Mutating a minibinder against bacterial hemerythrin

The target is bacterial hemerythrin: MHPTQILSSEHRVIEIVLDALDRMAEKTLADGRLEKEPALEAIDFIRHFADGCHHAKEEGQLFPALFEKGFPREEGPVAVMLQEHELGRAFVRGMDQAVPEASEGNAAAVQECVAQARGYINLLRAHIQKEDNILFPMADRMLSGEDQRRLAEAFDRTETEEVGEGVHERYLKLAALLAERYGVPHESLDHIHGHGSTSCGHHIHD

The starting minibinder is: SINMSADEIYEFVQDMKNYVDRVRDDYLNGDEESRRDMKRIMELMEELYDKKEELKGLGGDSQEIKDQMFRLLNKIFTLLR

Co-folded model of the target and the binder:
């Protein structure tokens, strides 16, 4: 599987959680109070799956390979993606800081938490679309078959050695639970295991 | 300097155009900031296509124009939200 296909499959998981977070934000406004446990679970997913695994593979492996092909480090599409990763981290910090008081029904904290969540959702939806439709097709044209194999192997090492065995699958299950809680269709998660399956029994097929 | 063939840059421009075309109505139907952003994106796309024609006229043989096109693509990428 091409490295960009692995990353795009993870985008489908992230989008499901963004949909759940969007419905959580709507419910929070209607209730005047945030559901604390699901909010912390969504933040946990974002920090470990979306950032600690998915963005880590982009920042540590894919983007450096694109720099080697001549993408500028200080400007251009890759630089924009890196800036958006940092902005996403800031939205998540803002959400996390508001959770305790928002979960107790403090009106200002509810508004702040929802504003930060919606900022994250809007940023990440567009970010994913730009990667899927513009940057990743371009990367596929510029990366050789050898580059593709090297990156796929490096992604496997990131998941098994830096993130940990079974962690990727744990967060797939968490995404499904969040989706179910907020009524988000998630049948597509049944078919995302192509990369996650390799991380569970990590195995190089000859 | 960008290390791309002219054909690769042409494909990048086409991918950008296809995406901008797909999202244009959402921006134009959005708030005032979104409409202003799409107007700016459309201006940058026109400039990008002018540079594309200039590069084609030189047989794809201009690093300066390739670099200018990449800077335009960056500006468009930043405005897409």
């Amino acid at each position: 599987m091409h490295p960009t296909q692995i990353l795009s499959s993870e985008h489908r998981v992230i989008e499901i959680v963004l949909d759940a977070l969007d419905r959580m934000a709507e419910k929070t406004l209607a209730d005047g109070r945030l559901e604390k446990e699901p909010a912390l679970e969504a933040i946990d997913f974002i920090r470990h799956f979306a950032d600690g695994c998915h963005h880590a593979k982009e920042e540590g492996q894919l983007f450096p390979a694109l720099f080697e092909k001549g993408f500028p480090r200080e400007e251009g599409p890759v630089a924009v993606m890196l800036q958006e990763h940092e902005l996403g981290r800031a939205f998540v910090r803002g959400m996390d800081q508001a959770v305790p008081e928002a979960s107790e029904g403090n009106a200002a904290a509810v508004q702040e938490c929802v504003a930060q969540a919606r900022g994250y959702i809007n940023l990440l939806r567009a970010h994913i679309q730009k990667e899927d439709n513009i940057l990743f097709p371009m990367a596929d044209r510029m990366l050789s078959g050898e580059d593709q194999r090297r990156l796929a192997e490096a992604f496997d090492r990131t998941e098994t050695e830096e993130v940990g065995e079974g962690v990727h699958e744990r967060y797939l299950k968490l995404a499904a639970l969040l989706a179910e809680r907020y009524g988000v269709p998630h049948e597509s998660l049944d078919h995302i295991h192509g990369h996650g399956s390799t991380s569970c029994g990590h195995h190089i097929h000859d | 300097s960008i290390n791309m063939s002219a054909d690769e840059i042409y494909e990048f421009v086409q991918d950008m155009k296809n995406y901008v075309d797909r999202v244009r109505d959402d921006y134009l139907n959005g708030d005032e900031e979104s409409r202003r952003d799409m107007k700016r994106i459309m201006e940058l796309m026109e400039e990008l296509y002018d540079k594309k024609e200039e590069l084609k006229g030189l047989g794809g043989d201009s690093q300066e124009i390739k670099d200018q096109m990449f800077r335009l693509l960056n500006k468009i990428f930043t405005l897409l939200r």

All structures and outcomes here come from computed predictions rather than measurements.

1. With E11K, F12T and D15E, the binder is predicted to perform like the running best, which is the starting design. Binder Phe12 lies against target Pro77, Ile134 and Met138; the smaller Thr12 keeps only Met138 but adds a hydrogen bond to target Arg141. Glu15 preserves Asp15's salt bridge to Arg141 and also reaches target Pro137, while Lys11 mostly loses Glu11's contact with that arginine. Gains and losses may cancel, and none of these mutations is kept.

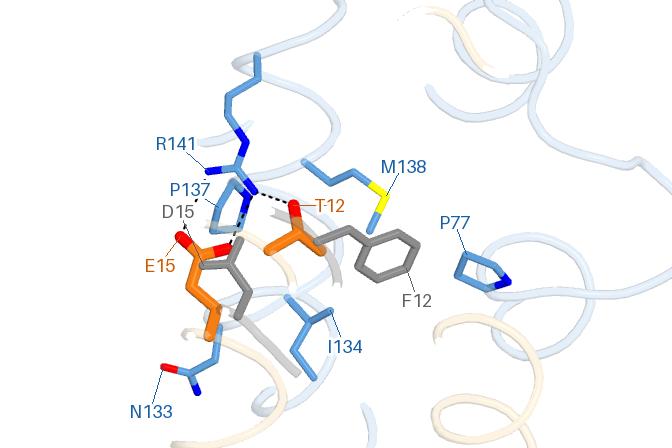
F12T and D15E, with old side chains in gray, new ones in orange and target residues, including Ile134, Met138 and Arg141, in blue. Each close-up shows one of several predicted models, with close polar atoms joined by dashes; the text counts only contacts that most of the models share.

2. The combination E11I, R22Y and F77H, compared with the running best, is predicted to reduce affinity greatly. Binder Phe77 sits among target Pro77, Val80, Met81, Lys130 and Ile134, a largely hydrophobic patch. The more polar His77 loses Val80, Met81 and a backbone hydrogen bond to Lys130. On the binder's first helix, Ile11 still meets target Arg141, but Tyr22 gives up Arg22's hydrogen bond to target Asn133, and Tyr19 leaves Asn133 too. Either set of losses could be responsible.

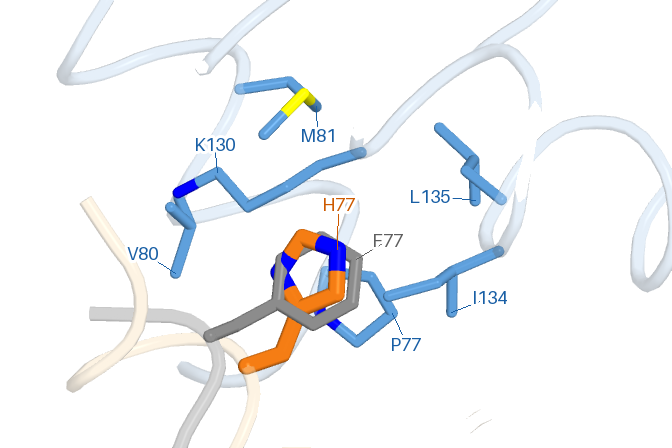
F77H among target Pro77, Val80, Met81, Lys130 and Ile134.

3. For D15Q, F70T and F77D, the computed consequence is a large loss in complex formation. The mutant cannot be placed reliably on the target, so we can only reason from the old contacts. Gln15 lacks the charge that pairs with target Arg141, Thr70 lacks the ring that covers target Phe71, Pro72 and Pro77, and Asp77 brings a carboxylate to a greasy patch. Their separate costs are unknown.

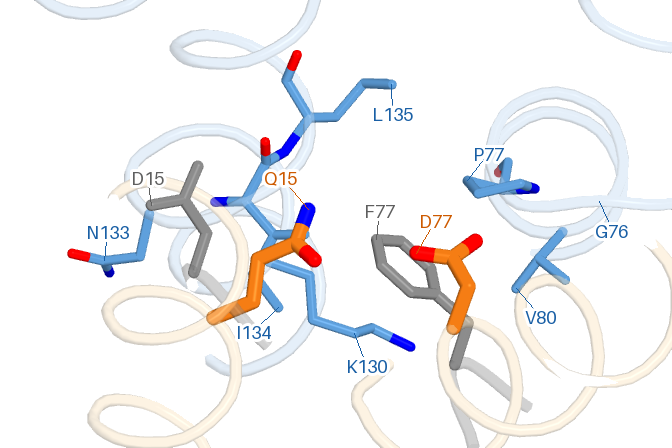
F77D and D15Q laid onto the earlier design's pose, near target Pro77, Val80, Lys130 and Ile134.

4. On this prediction, E46K would make binding essentially no different. Position 46 is on the binder's second helix, and neither glutamate nor lysine makes a lasting contact with the target there, which probably explains why the charge reversal is tolerated. The starting design remains the running best.

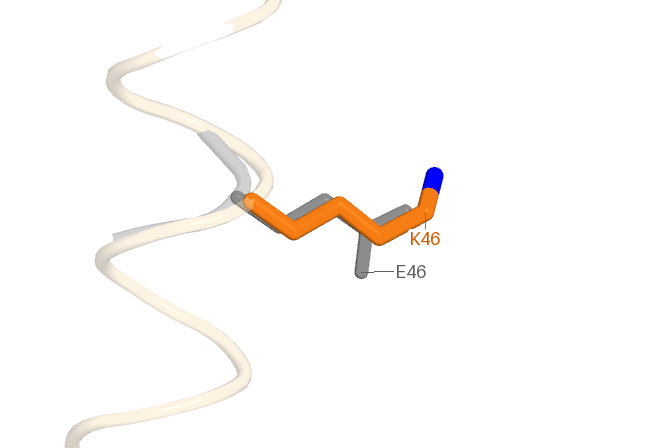
E46K, with no target residue close enough to draw.

5. Relative to the running best, F77M leaves the modelled association about the same. Binder Met77 no longer reaches target Val80 or Met81, but it holds Pro77, Lys130 and Ile134, along with the backbone hydrogen bond to Lys130. A flexible hydrophobic side chain can apparently stand in for the aromatic ring here. With nothing gained, Phe77 stays.

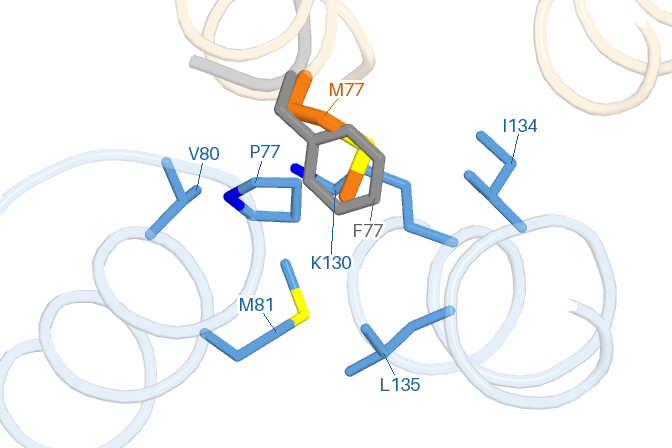
F77M beside target Pro77, Val80, Met81, Lys130 and Ile134.

6. With F70L, the binder is expected to perform like the running best. Phe70, on the binder's third helix, rests against target Phe71, Pro72 and Pro77, whereas Leu70 has no persistent partner on the target. This suggests that the ring's contacts contribute little in this design, however good they look. The mutation is not carried forward.

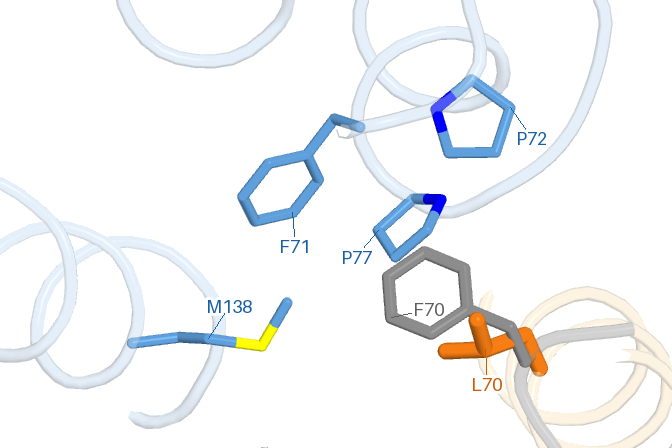
F70L near target Phe71, Pro72, Pro77 and Met138.

7. The set R22V, R71V and F77N is predicted to reduce affinity sharply compared with the running best. No trustworthy bound arrangement emerges for this mutant. Val22 cannot make Arg22's side-chain hydrogen bond to target Asn133, while binder Arg71 only grazes target Glu75 to begin with. Putting a small, polar asparagine in place of binder Phe77 is a plausible main cause, though the three mutations are not separated.

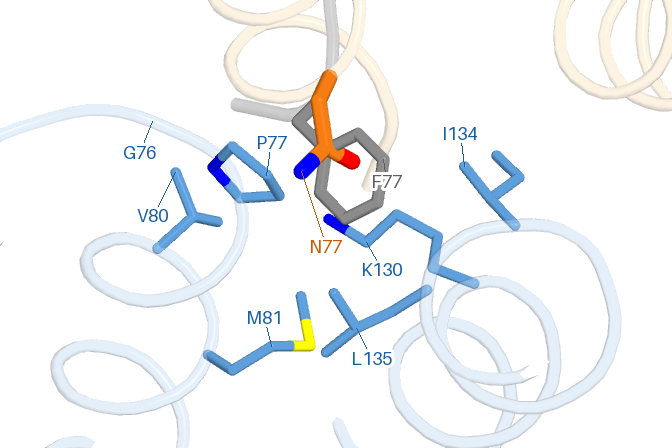
F77N with target Gly76, Pro77, Val80, Met81, Lys130 and Ile134.

8. For M16E, F77L and L80I, the predicted consequence is a large loss of binding. Binder Met16 leans on target Ile134, which the charged Glu16 hardly reaches. Leu77 keeps most of the hydrophobic patch apart from target Val80, and Ile80 lies against target Lys130, but both positions lose their backbone hydrogen bonds to Lys130. A new salt bridge from binder Glu11 to target Arg141 and a contact from binder Phe70 to target Gly76 do not compensate. Leucine at 77 cannot be judged alone from this mutant.

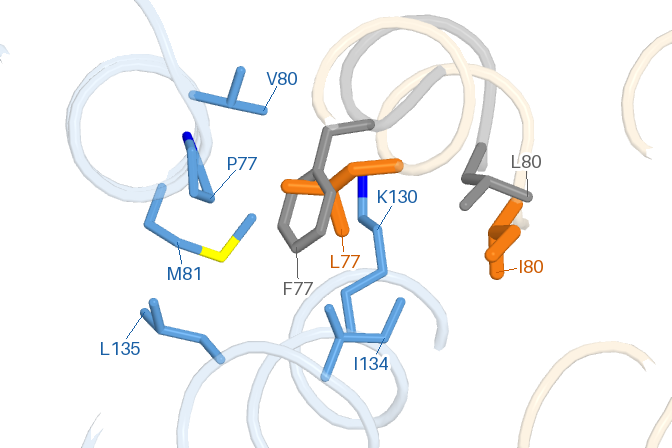
F77L and L80I near target Pro77, Met81, Lys130 and Ile134.

9. On this prediction, F77K would make binding much weaker. Lys77 retains none of the phenylalanine's target contacts, and the binder docks differently. This time position 77 is isolated. Since the similarly long and flexible methionine is tolerated, the likely problem is the cost of burying a charge in a hydrophobic patch, especially beside the positive target Lys130.

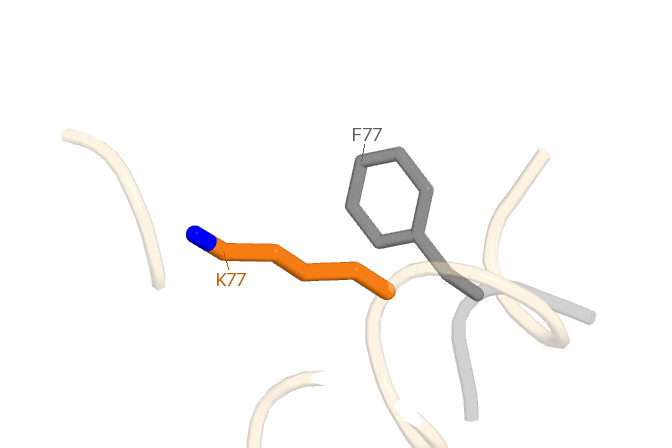
F77K, with the old binder laid onto the new pose and no target residue close enough to draw.

10. Relative to the running best, M4K greatly strengthens the predicted association. Met4, near the start of the binder's first helix, touches target Met138 and Met142; Lys4 keeps only Met142. The gains appear elsewhere: binder Ile2 forms a backbone-to-backbone hydrogen bond with target Gly70, binder Glu8 meets target Met138, and binder Leu73 meets target Pro77, although binder Met16 eases off target Ile134. The benefit may therefore come from how the binder settles, more than from lysine's own contact. This mutant becomes the running best.

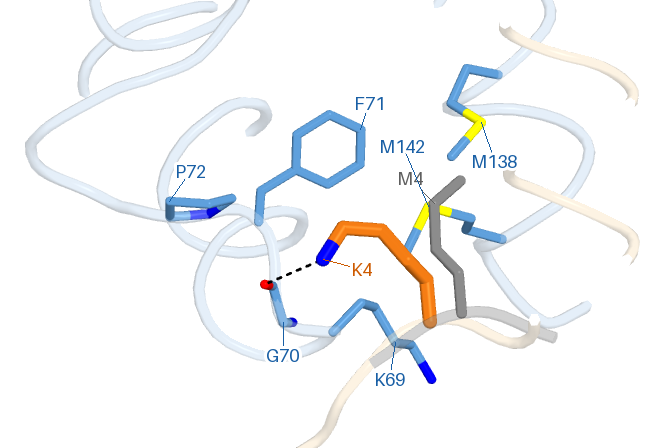
M4K near target Gly70, Phe71, Met138 and Met142.

11. With F70Y added, the binder is computed to perform like the running best, which now carries M4K. Tyr70 keeps the contacts with Phe71 and Pro72 in the target's loop and lets go of target Pro77. As with leucine, the position seems forgiving, and the running best is unchanged.

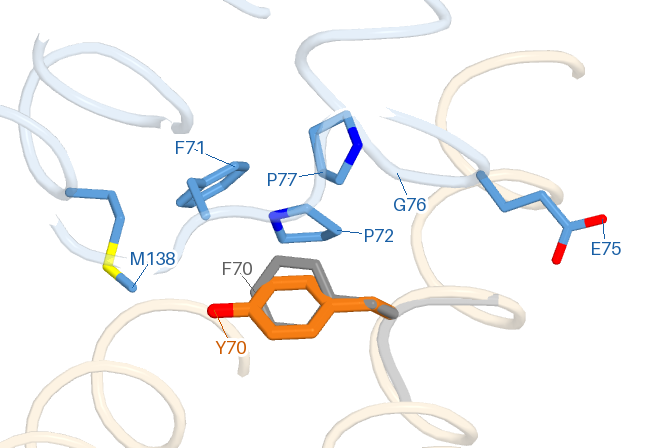
F70Y beside target Phe71, Pro72, Glu75 and Pro77.

12. K4L, compared with the running best, is predicted to preserve affinity. Leu4 touches target Gly70 and Phe71 as well as Met142. Binder Ile2 trades its hydrogen bond to Gly70 for contact with target Pro72, Glu11 forms a salt bridge with target Arg141, and Asp15 reaches target Ile134. Because a neutral residue does about as well, positive charge is unlikely to explain the gain from M4K. Lys4 stays.

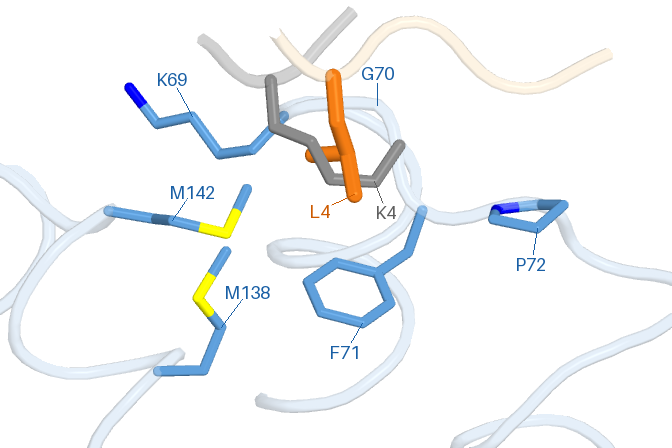
K4L near target Gly70, Phe71, Pro72 and Met142.

13. For Y49F, the computed consequence is a large loss in complex formation. Neither side chain has a stable target contact from this spot on the binder's second helix. Elsewhere, binder Ile2 loses its hydrogen bond to target Gly70, and binder Asn74 comes off target Glu75. Removing the hydroxyl might act indirectly through the binder's fold, but the contacts do not explain so large a drop.

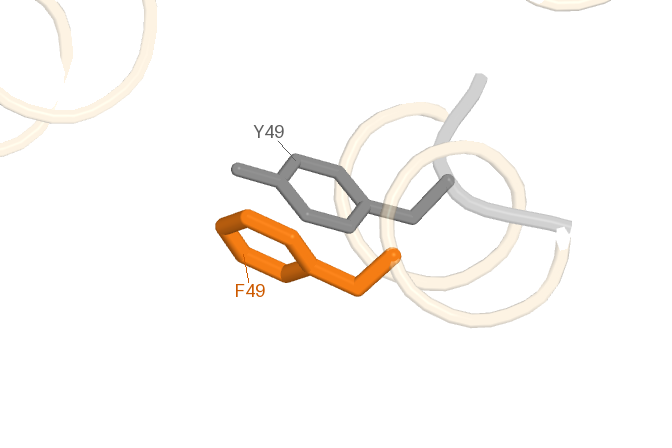
Y49F, with no target residue near enough to show.

14. On this prediction, F12L would make binding far weaker. In the running best, binder Phe12 spans target Phe71, Pro77, Ile134 and Met138, while Leu12 reaches only Met138 and Arg141. The Ile2, Glu8 and Leu73 contacts that came with M4K also disappear, and new ones from binder Glu11, Met16 and Tyr19 do not make up for it. The ring probably helps bridge the target's loop and helices. Threonine is tolerated in mutant 1, but with a hydrogen bond of its own, two companion mutations and no M4K.

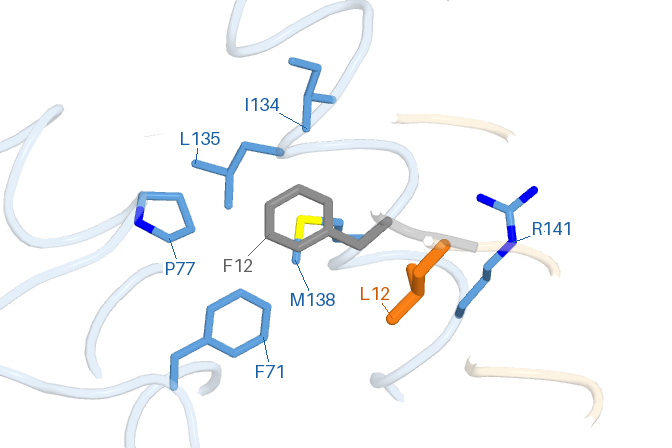
F12L among target Phe71, Pro77, Ile134, Met138 and Arg141.

15. Relative to the running best, M16R greatly weakens the modelled association. Arg16 actually makes more contact with target Ile134 than Met16 does, and binder Glu11 and Phe70 gain interactions with target Arg141 and Met138, respectively. However, binder Phe12 comes off target Pro77, Glu8 leaves Met138, and Ile2 loses its hydrogen bond to target Gly70. Fitting a bulky, charged group beside an isoleucine may disturb the surrounding interface.

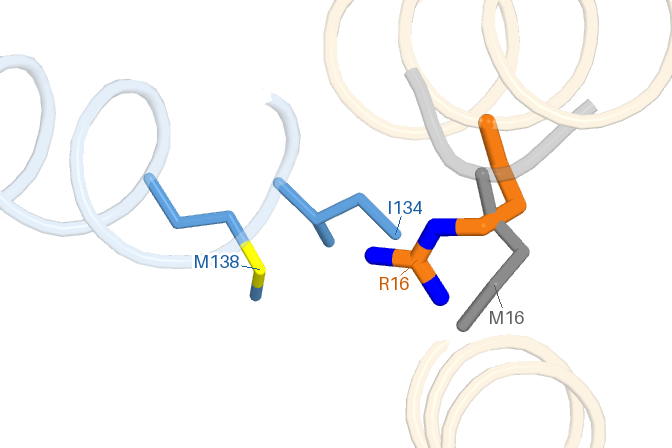
M16R next to target Ile134 and Met138.

16. With I9L, Y49F and F70Y together, the binder is predicted to outperform the running best. Leu9, like Ile9, only brushes target Met138, Phe49 has no regular target contact, and Tyr70 holds target Phe71 and Pro72 but not Pro77. Binder Asp15 gains target Ile134, while Lys4 loses target Met142 and Ile2 its bond to target Gly70. These contacts do not account for the improvement. Alone, F70Y is neutral and Y49F very harmful, so the effects seem to depend on context, and I9L is never tested by itself. All three are carried forward.

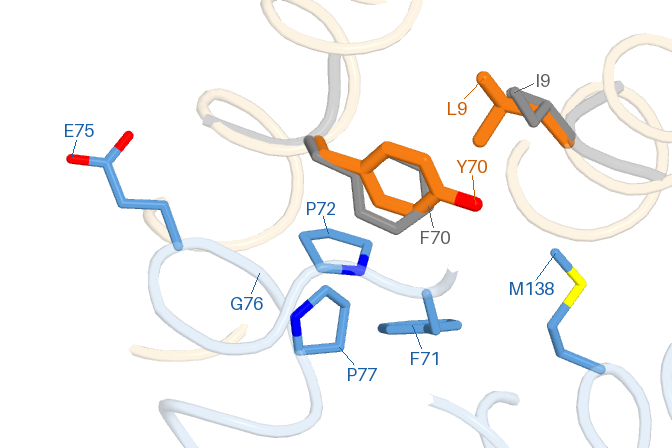
F70Y and I9L near target Phe71, Pro72, Pro77 and Met138.

17. R22N, compared with the running best, is predicted to preserve affinity. The shorter Asn22 loses Arg22's hydrogen bond to target Asn133 and finds no replacement. That bond appears dispensable, which hints that position 77 matters more than position 22 in mutants 2 and 7, although the background differs. Arg22 is retained.

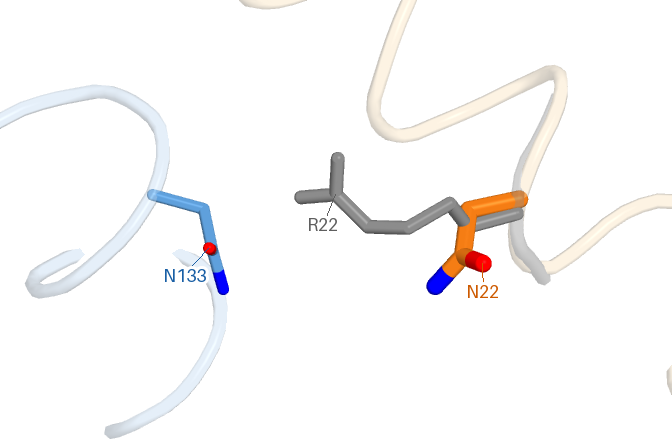
R22N beside target Asn133.

The best design overall is mutant 16, which carries M4K, I9L, Y49F and F70Y. Its interface is modelled with confidence, and it is predicted to bind far better than the starting design.

Its sequence is: SINKSADELYEFVQDMKNYVDRVRDDYLNGDEESRRDMKRIMELMEELFDKKEELKGLGGDSQEIKDQMYRLLNKIFTLLR

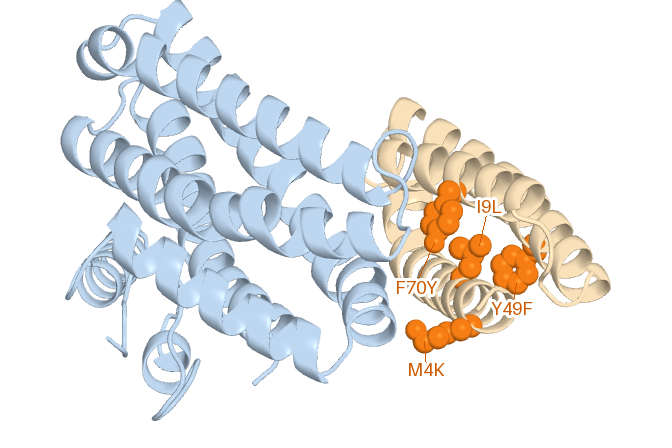
The whole final complex, with the target in pale blue, the binder in pale orange and the side chains that differ from the start as orange spheres.

So what does this target want? The predictions favor a hydrophobic face, built from the binder's first and third helices, over target Pro77, Ile134 and Met138. Binder position 77 needs a sizeable nonpolar side chain, phenylalanine or methionine, and position 12 does best with phenylalanine in the M4K background. Around these anchors, the favored design has Met16 and Tyr19 on target Ile134, an acidic residue at 15 paired with target Arg141, Leu73 and Asn74 along the target's Glu75 to Val80 stretch, and backbone hydrogen bonds from positions 77 and 80 to target Lys130.

There is more freedom elsewhere on the binder. The predictions prefer lysine or leucine to methionine at 4, and accept phenylalanine, tyrosine or leucine at 70, arginine or asparagine at 22, and either charge at 46.

They argue against lysine at 77, arginine at 16 and leucine at 12. Other polar residues at 77 and glutamate at 16 also look risky, though they appear only in combinations. Finally, position 49 matters despite lacking a target contact: Y49F is disfavored alone, yet belongs to the best predicted binder alongside I9L and F70Y.